# Swapping side chains on a minibinder for a helix-turn-helix protein

The target is a helix-turn-helix domain-containing protein.

Target sequence: MEPRFLLLSDVATELNVSDSQVYHMVRSGELPAIKIGGRGQWRVERARLEEYIAQKYAETSDWVRDNPLVDRDPE

Starting binder: MSREEAERLASELYDMGFSLIDIPMNVAELPVEEKGEAFLEELDEALKANKEASEEEKAKAKEIAELLVDNGMIEVLLAVLERKLSQ

Co-folded model of the target and the binder:
Amino acid sequence: MEPRFLLLSDVATELNVSDSQVYHMVRSGELPAIKIGGRGQWRVERARLEEYIAQKYAETSDWVRDNPLVDRDPE
Amino acid sequence: MSREEAERLASELYDMGFSLIDIPMNVAELPVEEKGEAFLEELDEALKANKEASEEEKAKAKEIAELLVDNGMIEVLLAVLERKLSQ
Repeated sequence: MEPRFLLLSDVATELNVSDSQVYHMVRSGELPAIKIGGRGQWRVERARLEEYIAQKYAETSDWVRDNPLVDRDPE
Repeated sequence: MSREEAERLASELYDMGFSLIDIPMNVAELPVEEKGEAFLEELDEALKANKEASEEEKAKAKEIAELLVDNGMIEVLLAVLERKLSQ
């Protein structure tokens, strides 16, 4: 089955973004992540990734609403 | 080994195109005496998971990392990787 906790490299693959983008998302706190294990290794819980995606859908919807395609006759 | 040589090797490792994000993120806060071994362990895991690269490419990546660690350059290696990731 799908793992509940993802490596940061797995997040990059699933979102189809660069490693640098994931680095910035995690370091800024935009994407919540945790440290687990004896060495404090970074992981992203799948549920948090899904919440992040839902947030991005909402933000994008708001942006689209606020920036409509303009189709008007010149005056 | 000079810092400049170590930086070139670290950049070469990064430029090989393996996804290395997990390694500096997971190693950076360890005590310095543990970082080298931890880096090599994390690298082995990443290379094993990679299905695209040839065994020759994987061996080269490991060789570069081992050379840097064995020459006491783990902090230089991590600094280069973190700089590349932060761009």

Every structure here is computed, and every effect on binding is a model's assessment of the interface rather than a measurement.

## 1. N26D

The binder's N26, in helix 2, rests against the target's Q41 and hydrogen-bonds to the backbone of W42. Does N26D make the association less stable?

Yes, it is predicted to be far less stable, and no reliable pose emerges. Aspartate has asparagine's shape but adds a charge and cannot donate a hydrogen bond, which may be what this backbone contact needs.

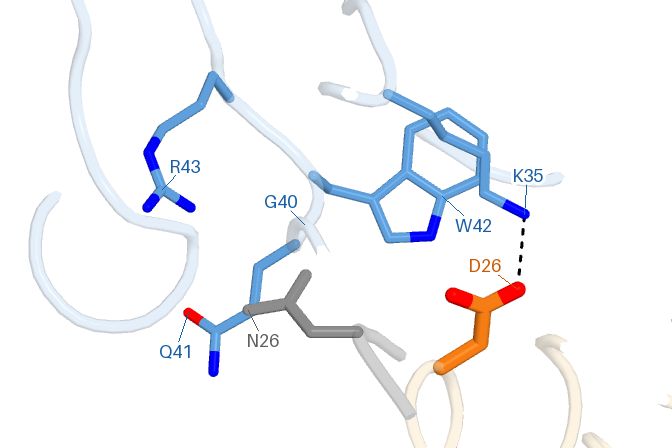
N26D near the target's Q41 and W42, with the old side chain in gray, the new one in orange and target residues in blue. In every panel, a dashed line is a polar contact in that particular model; only those that persist from model to model count as bonds in the text.

## 2. M25W and K84Q

The binder's M25 nestles among the target's L8, Y23, R27 and W42, with a backbone hydrogen bond to W42. Its K84 only grazes the target's S20. Do M25W and K84Q strengthen the binder's hold?

No, predicted binding gets much weaker, leaving the binder's position uncertain. A rigid tryptophan may not fit where flexible methionine does, though K84Q could also contribute.

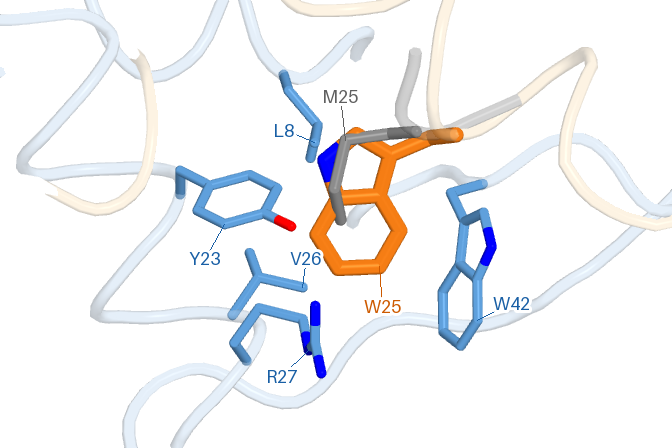
M25W among the target's L8, Y23, R27 and W42.

## 3. I21V

In helix 2, the binder's I21 touches the target's L8, S9, D19, V22 and Y23. Is binding diminished in the I21V variant?

No, it is predicted to be enhanced, and this design becomes the parent, the one that further swaps are made on. Valine keeps all those neighbors except the target's V22, while the binder's E82 stops packing against Y23. Lost contacts don't explain a gain, but a smaller branched side chain may let the helix settle more comfortably.

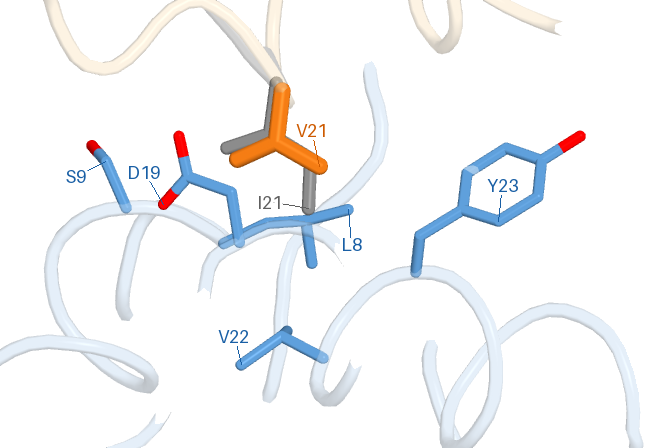
I21V beside the target's L8, S9, D19, V22 and Y23.

## 4. L30M

The binder's L30 sits in a loop and leans on the target's R39. Does L30M weaken or strengthen binding?

It sharply weakens predicted binding, and the model cannot place the binder with confidence. Both residues are hydrophobic, so leucine's compact, branched shape may be what suits the arginine's carbon chain.

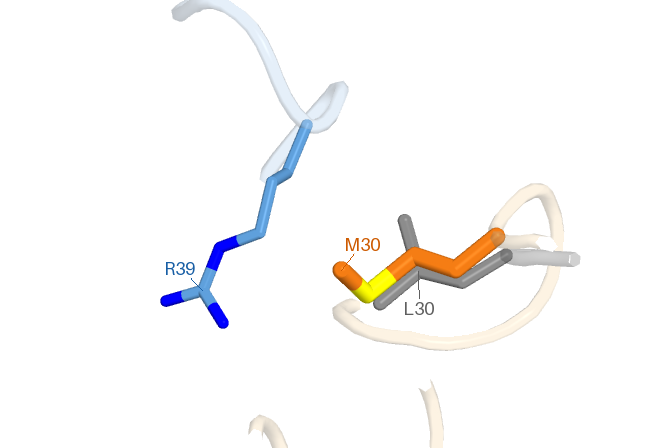
L30M by the target's R39, overlaid on the parent's pose.

## 5. E82L

In the parent, the binder's E82 in helix 5 only brushes the target's Y23. Does E82L make the association less stable?

Yes, the computed association is much less stable, with no dependable pose. The slight contact hardly explains this. However, E82 forms a salt bridge with the target's R27 in the starting design, so its charge may matter.

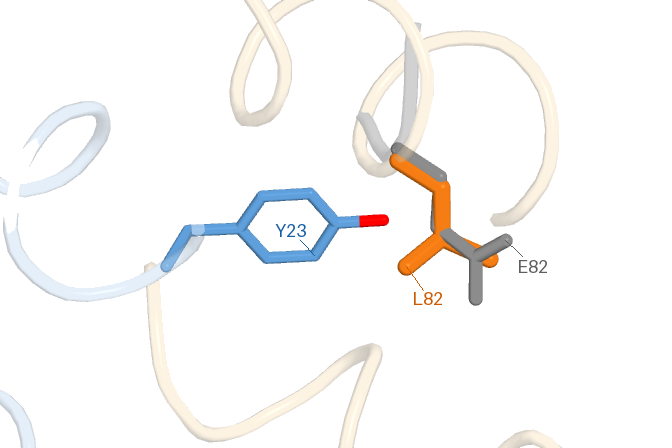
E82L by the target's Y23, overlaid on the parent's pose.

## 6. V21Q and E29M

The binder's V21 lies against the target's L8, S9, D19 and Y23, and its loop residue E29 forms a salt bridge with the target's K35. Do V21Q and E29M tighten the hold?

No, modelled binding gets far weaker and the docking is unresolved. One swap puts a polar group in a snug site and the other removes a charge partner. Either could be responsible.

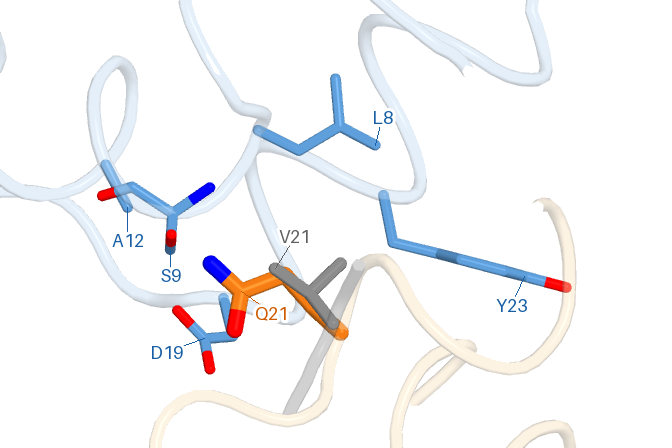
V21Q near the target's L8, S9, D19 and Y23, overlaid on the parent's pose.

## 7. L85I

Near the end of helix 5, the binder's L85 packs against the target's D19 and Y23, and its backbone hydrogen-bonds to S20. Is binding diminished with L85I?

Yes, the prediction is for diminished binding, without a trustworthy pose. Isoleucine is the same size but branches closer to the backbone, which may spoil the fit.

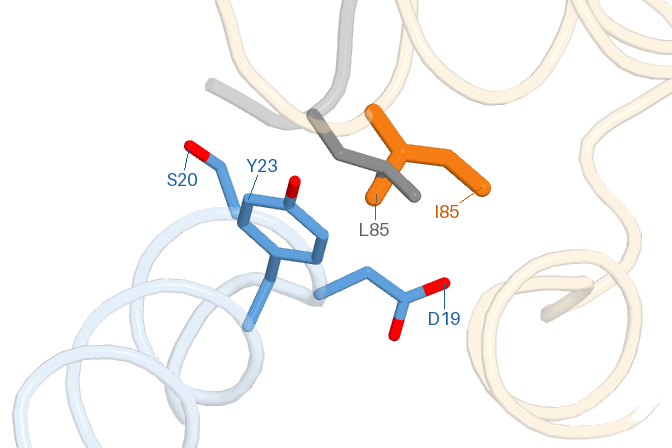
L85I beside the target's D19, S20 and Y23.

## 8. E29F

The binder's E29 pairs with the target's K35, a strand residue. Does E29F weaken or strengthen binding?

It greatly weakens predicted binding, and no clear arrangement is found. Phenylalanine offers the lysine no negative charge, so losing the salt bridge is the likely cause.

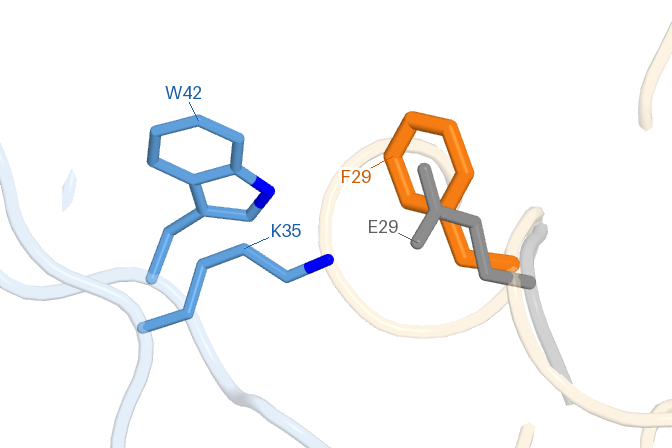
E29F near the target's K35 and W42.

## 9. L85F

The binder's L85 contacts the target's D19 and Y23 through packing and S20 through its backbone. Does L85F make the association less stable?

Yes, it is expected to be less stable. Phenylalanine retains those contacts and even adds a backbone hydrogen bond to the target's H24, so the contacts don't account for the drop. With isoleucine also faring worse, the site seems to prefer leucine's particular shape.

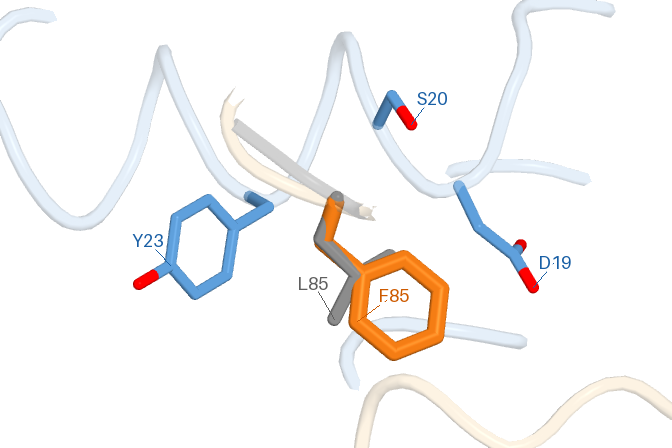
L85F beside the target's D19, S20 and Y23.

## 10. N26I and L85V

The binder's N26 meets the target's Q41 and the W42 backbone, while its L85 meets the target's D19, S20 and Y23. Do N26I and L85V strengthen the hold?

No, predicted binding falls steeply, with no convincing pose. Isoleucine's side chain cannot hydrogen-bond, and valine has less reach than leucine, but their effects cannot be separated here.

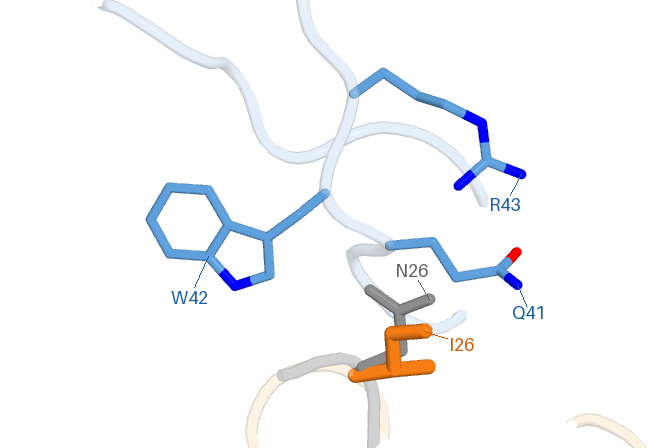
N26I near the target's Q41, W42 and R43, overlaid on the parent's pose.

## 11. N26D with valine at 21

The binder's N26 still touches the target's Q41 and bonds to the W42 backbone. Is binding diminished when N26D is made in the parent carrying I21V?

Yes, it is heavily diminished in the prediction, and the pose is again uncertain. The same result in both backgrounds suggests that the neutral amide itself is needed.

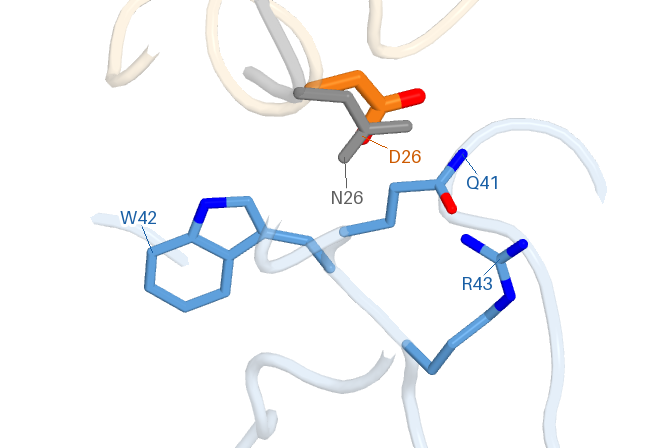
N26D near the target's Q41, W42 and R43, overlaid on the parent's pose.

## 12. D22W and L30Q

The binder's D22, in helix 2, hydrogen-bonds to the backbone of the target's L8 and S9 and to the S9 side chain. Its L30 rests on the target's R39. Do D22W and L30Q weaken or strengthen binding?

They weaken computed binding severely, and the binder finds no definite seat. Tryptophan cannot reproduce aspartate's hydrogen bonds, and glutamine makes a hydrophobic contact polar. Both may contribute.

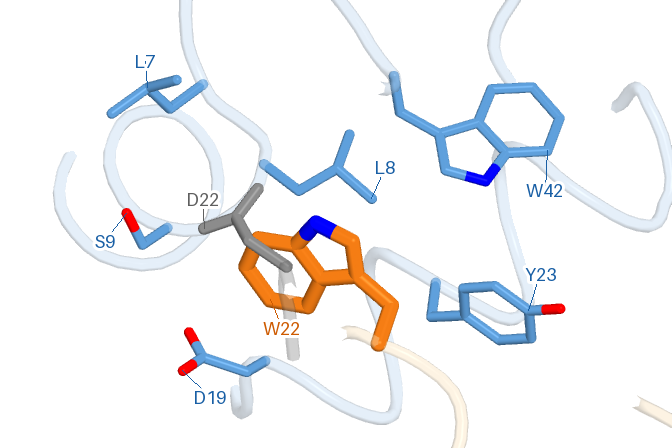
D22W near the target's L7, L8 and S9.

## 13. A38P and E41L

In helix 3, the binder's A38 skims the target's R39, and its E41 forms a salt bridge with that arginine. Do A38P and E41L make the association less stable?

Yes, predicted stability drops, and the pose is in doubt. Proline may disturb the helix and leucine gives up a charge pair, but this design cannot tell those apart.

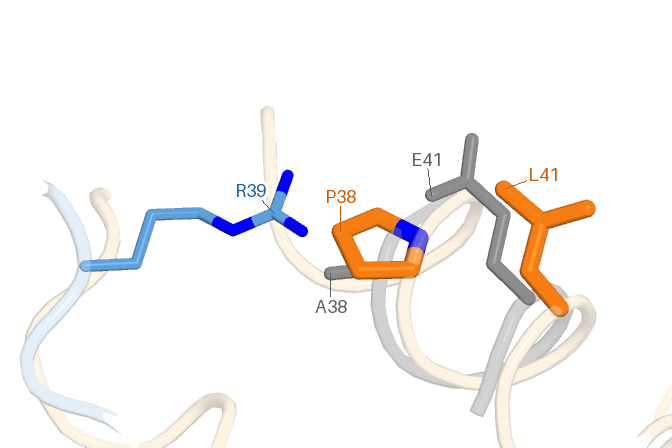
A38P and E41L by the target's R39.

## 14. L20M and E29D

The binder's L20, in helix 2, makes a backbone hydrogen bond to the target's D19, and its E29 pairs with the target's K35. Do L20M and E29D strengthen the hold?

Yes, they strengthen predicted binding, and both are carried into the new parent. D29 preserves the salt bridge with a shorter side chain, while M20 only grazes the target's D19. The binder's D22 gains packing against the target's S9, and the binder's S19 loses its hydrogen bond to D19. The helix may seat a little differently, but neither swap can be credited alone.

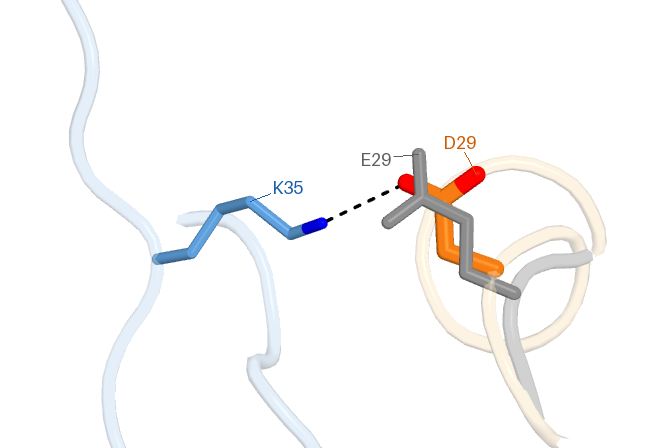
E29D beside the target's K35.

## 15. M1P

The binder's first residue, M1, has no lasting contact with the target. Is binding diminished in the M1P variant?

Yes, modelled binding is greatly diminished, with no reliable pose. The contacts offer no explanation.

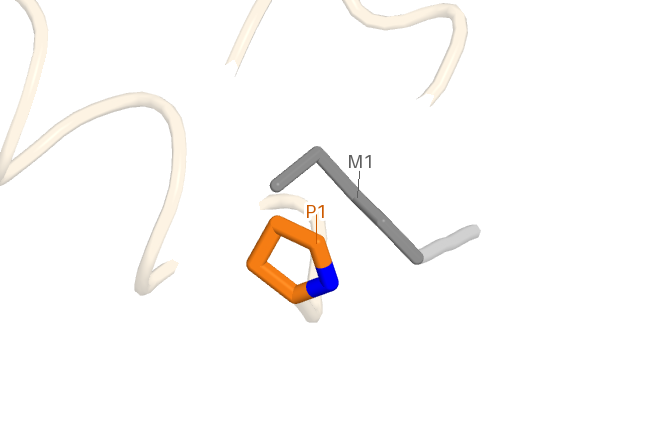
M1P, with no target residue close enough to draw.

## 16. D22S

The binder's D22 packs against the target's L8 and S9, hydrogen-bonding to both backbones and to the serine side chain. Does D22S weaken or strengthen binding?

It weakens predicted binding by a wide margin and leaves the docking unclear. A carboxylate can accept several hydrogen bonds at once, which serine's short, neutral hydroxyl probably cannot match.

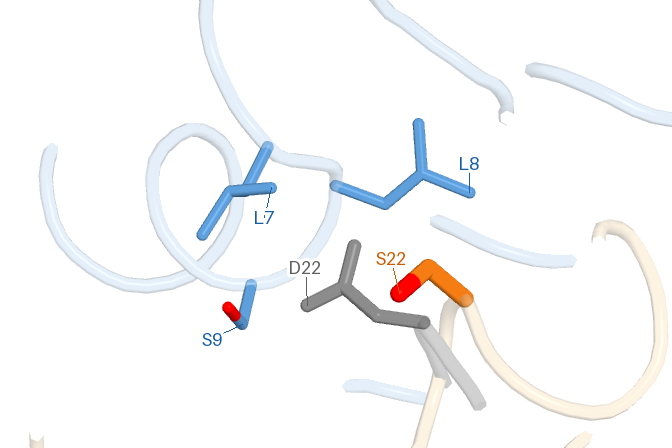
D22S near the target's L7, L8 and S9, overlaid on the parent's pose.

## 17. P24F

The binder's P24 lies within helix 2 and makes no consistent target contact. Does P24F make the association less stable?

No, it is predicted to become far more stable, and this design takes over as the parent. F24 packs against the target's Y23. The binder's S19 regains its hydrogen bond to the target's D19, though the binder's M25 loses contact with the target's V26. The aromatic contact probably helps, and replacing proline may also steady the helix by restoring a backbone hydrogen-bond donor.

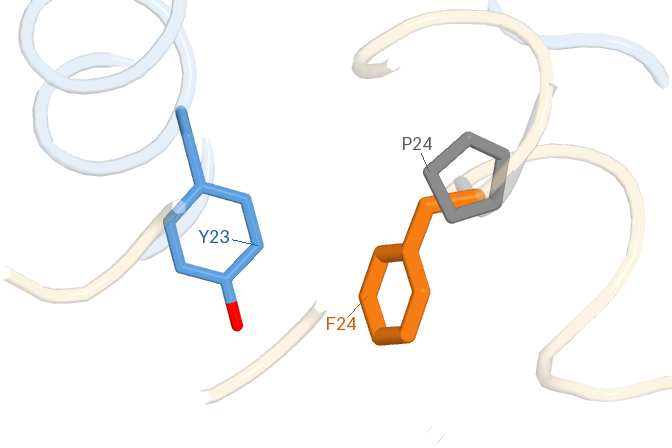
P24F beside the target's Y23.

## 18. E41Y

The binder's E41 forms a salt bridge with the target's R39. Does E41Y strengthen the hold?

No, predicted binding stays roughly where it was, so the parent is kept. Tyrosine only brushes R39, and the binder's E42 also loses its salt bridge to that arginine. These charge pairs appear dispensable in this parent, perhaps because they are exposed to water.

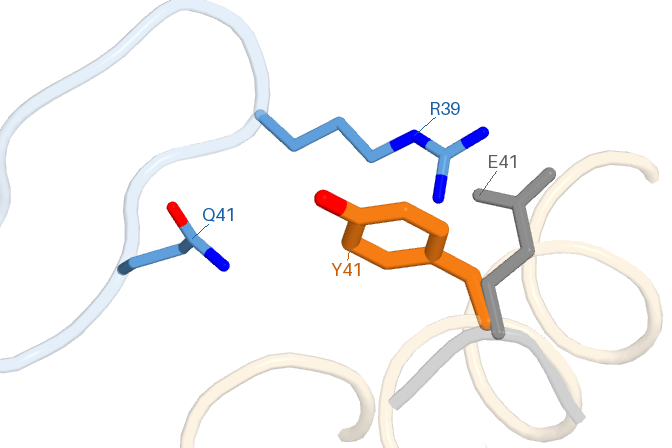
E41Y near the target's R39 and Q41.

## What this target wants

The best design overall is design 17, carrying L20M, I21V, P24F and E29D. Its interface is modelled with confidence, and its predicted binding is far better than the starting binder's.

Final sequence: MSREEAERLASELYDMGFSMVDIFMNVADLPVEEKGEAFLEELDEALKANKEASEEEKAKAKEIAELLVDNGMIEVLLAVLERKLSQ

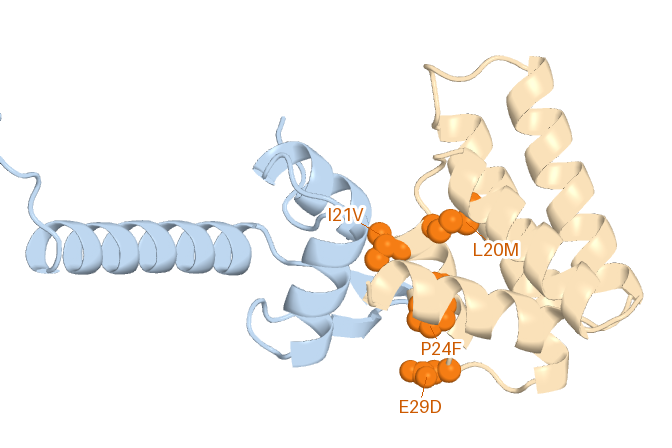
The final complex, with the target in pale blue, the binder in pale orange and the changed side chains as orange spheres.

The predictions favor an interface built around the binder's helix 2. Its hydrophobic face has a small valine at 21, phenylalanine at 24 and methionine at 25, all touching the target's Y23, with V21 and M25 also reaching the target's L8. Its polar anchors are aspartate at 22, for the target's L8 and S9 backbone, and asparagine at 26, for the W42 backbone.

Around that core, the predictions favor an acidic residue at binder position 29 for the target's K35, leucine at 30 against R39, and leucine at 85 against D19 and Y23. They also favor glutamate at 82, which in the final design hydrogen-bonds to the target's Y23 and pairs with R27. Binder position 41 tolerates tyrosine.

They disfavor proline at binder positions 1 and 24, removing the charge at 22, 29 or 82, and adding one at 26. Even the look-alike swaps L30M and L85I lower predicted binding, so shape seems to matter here as much as chemical class.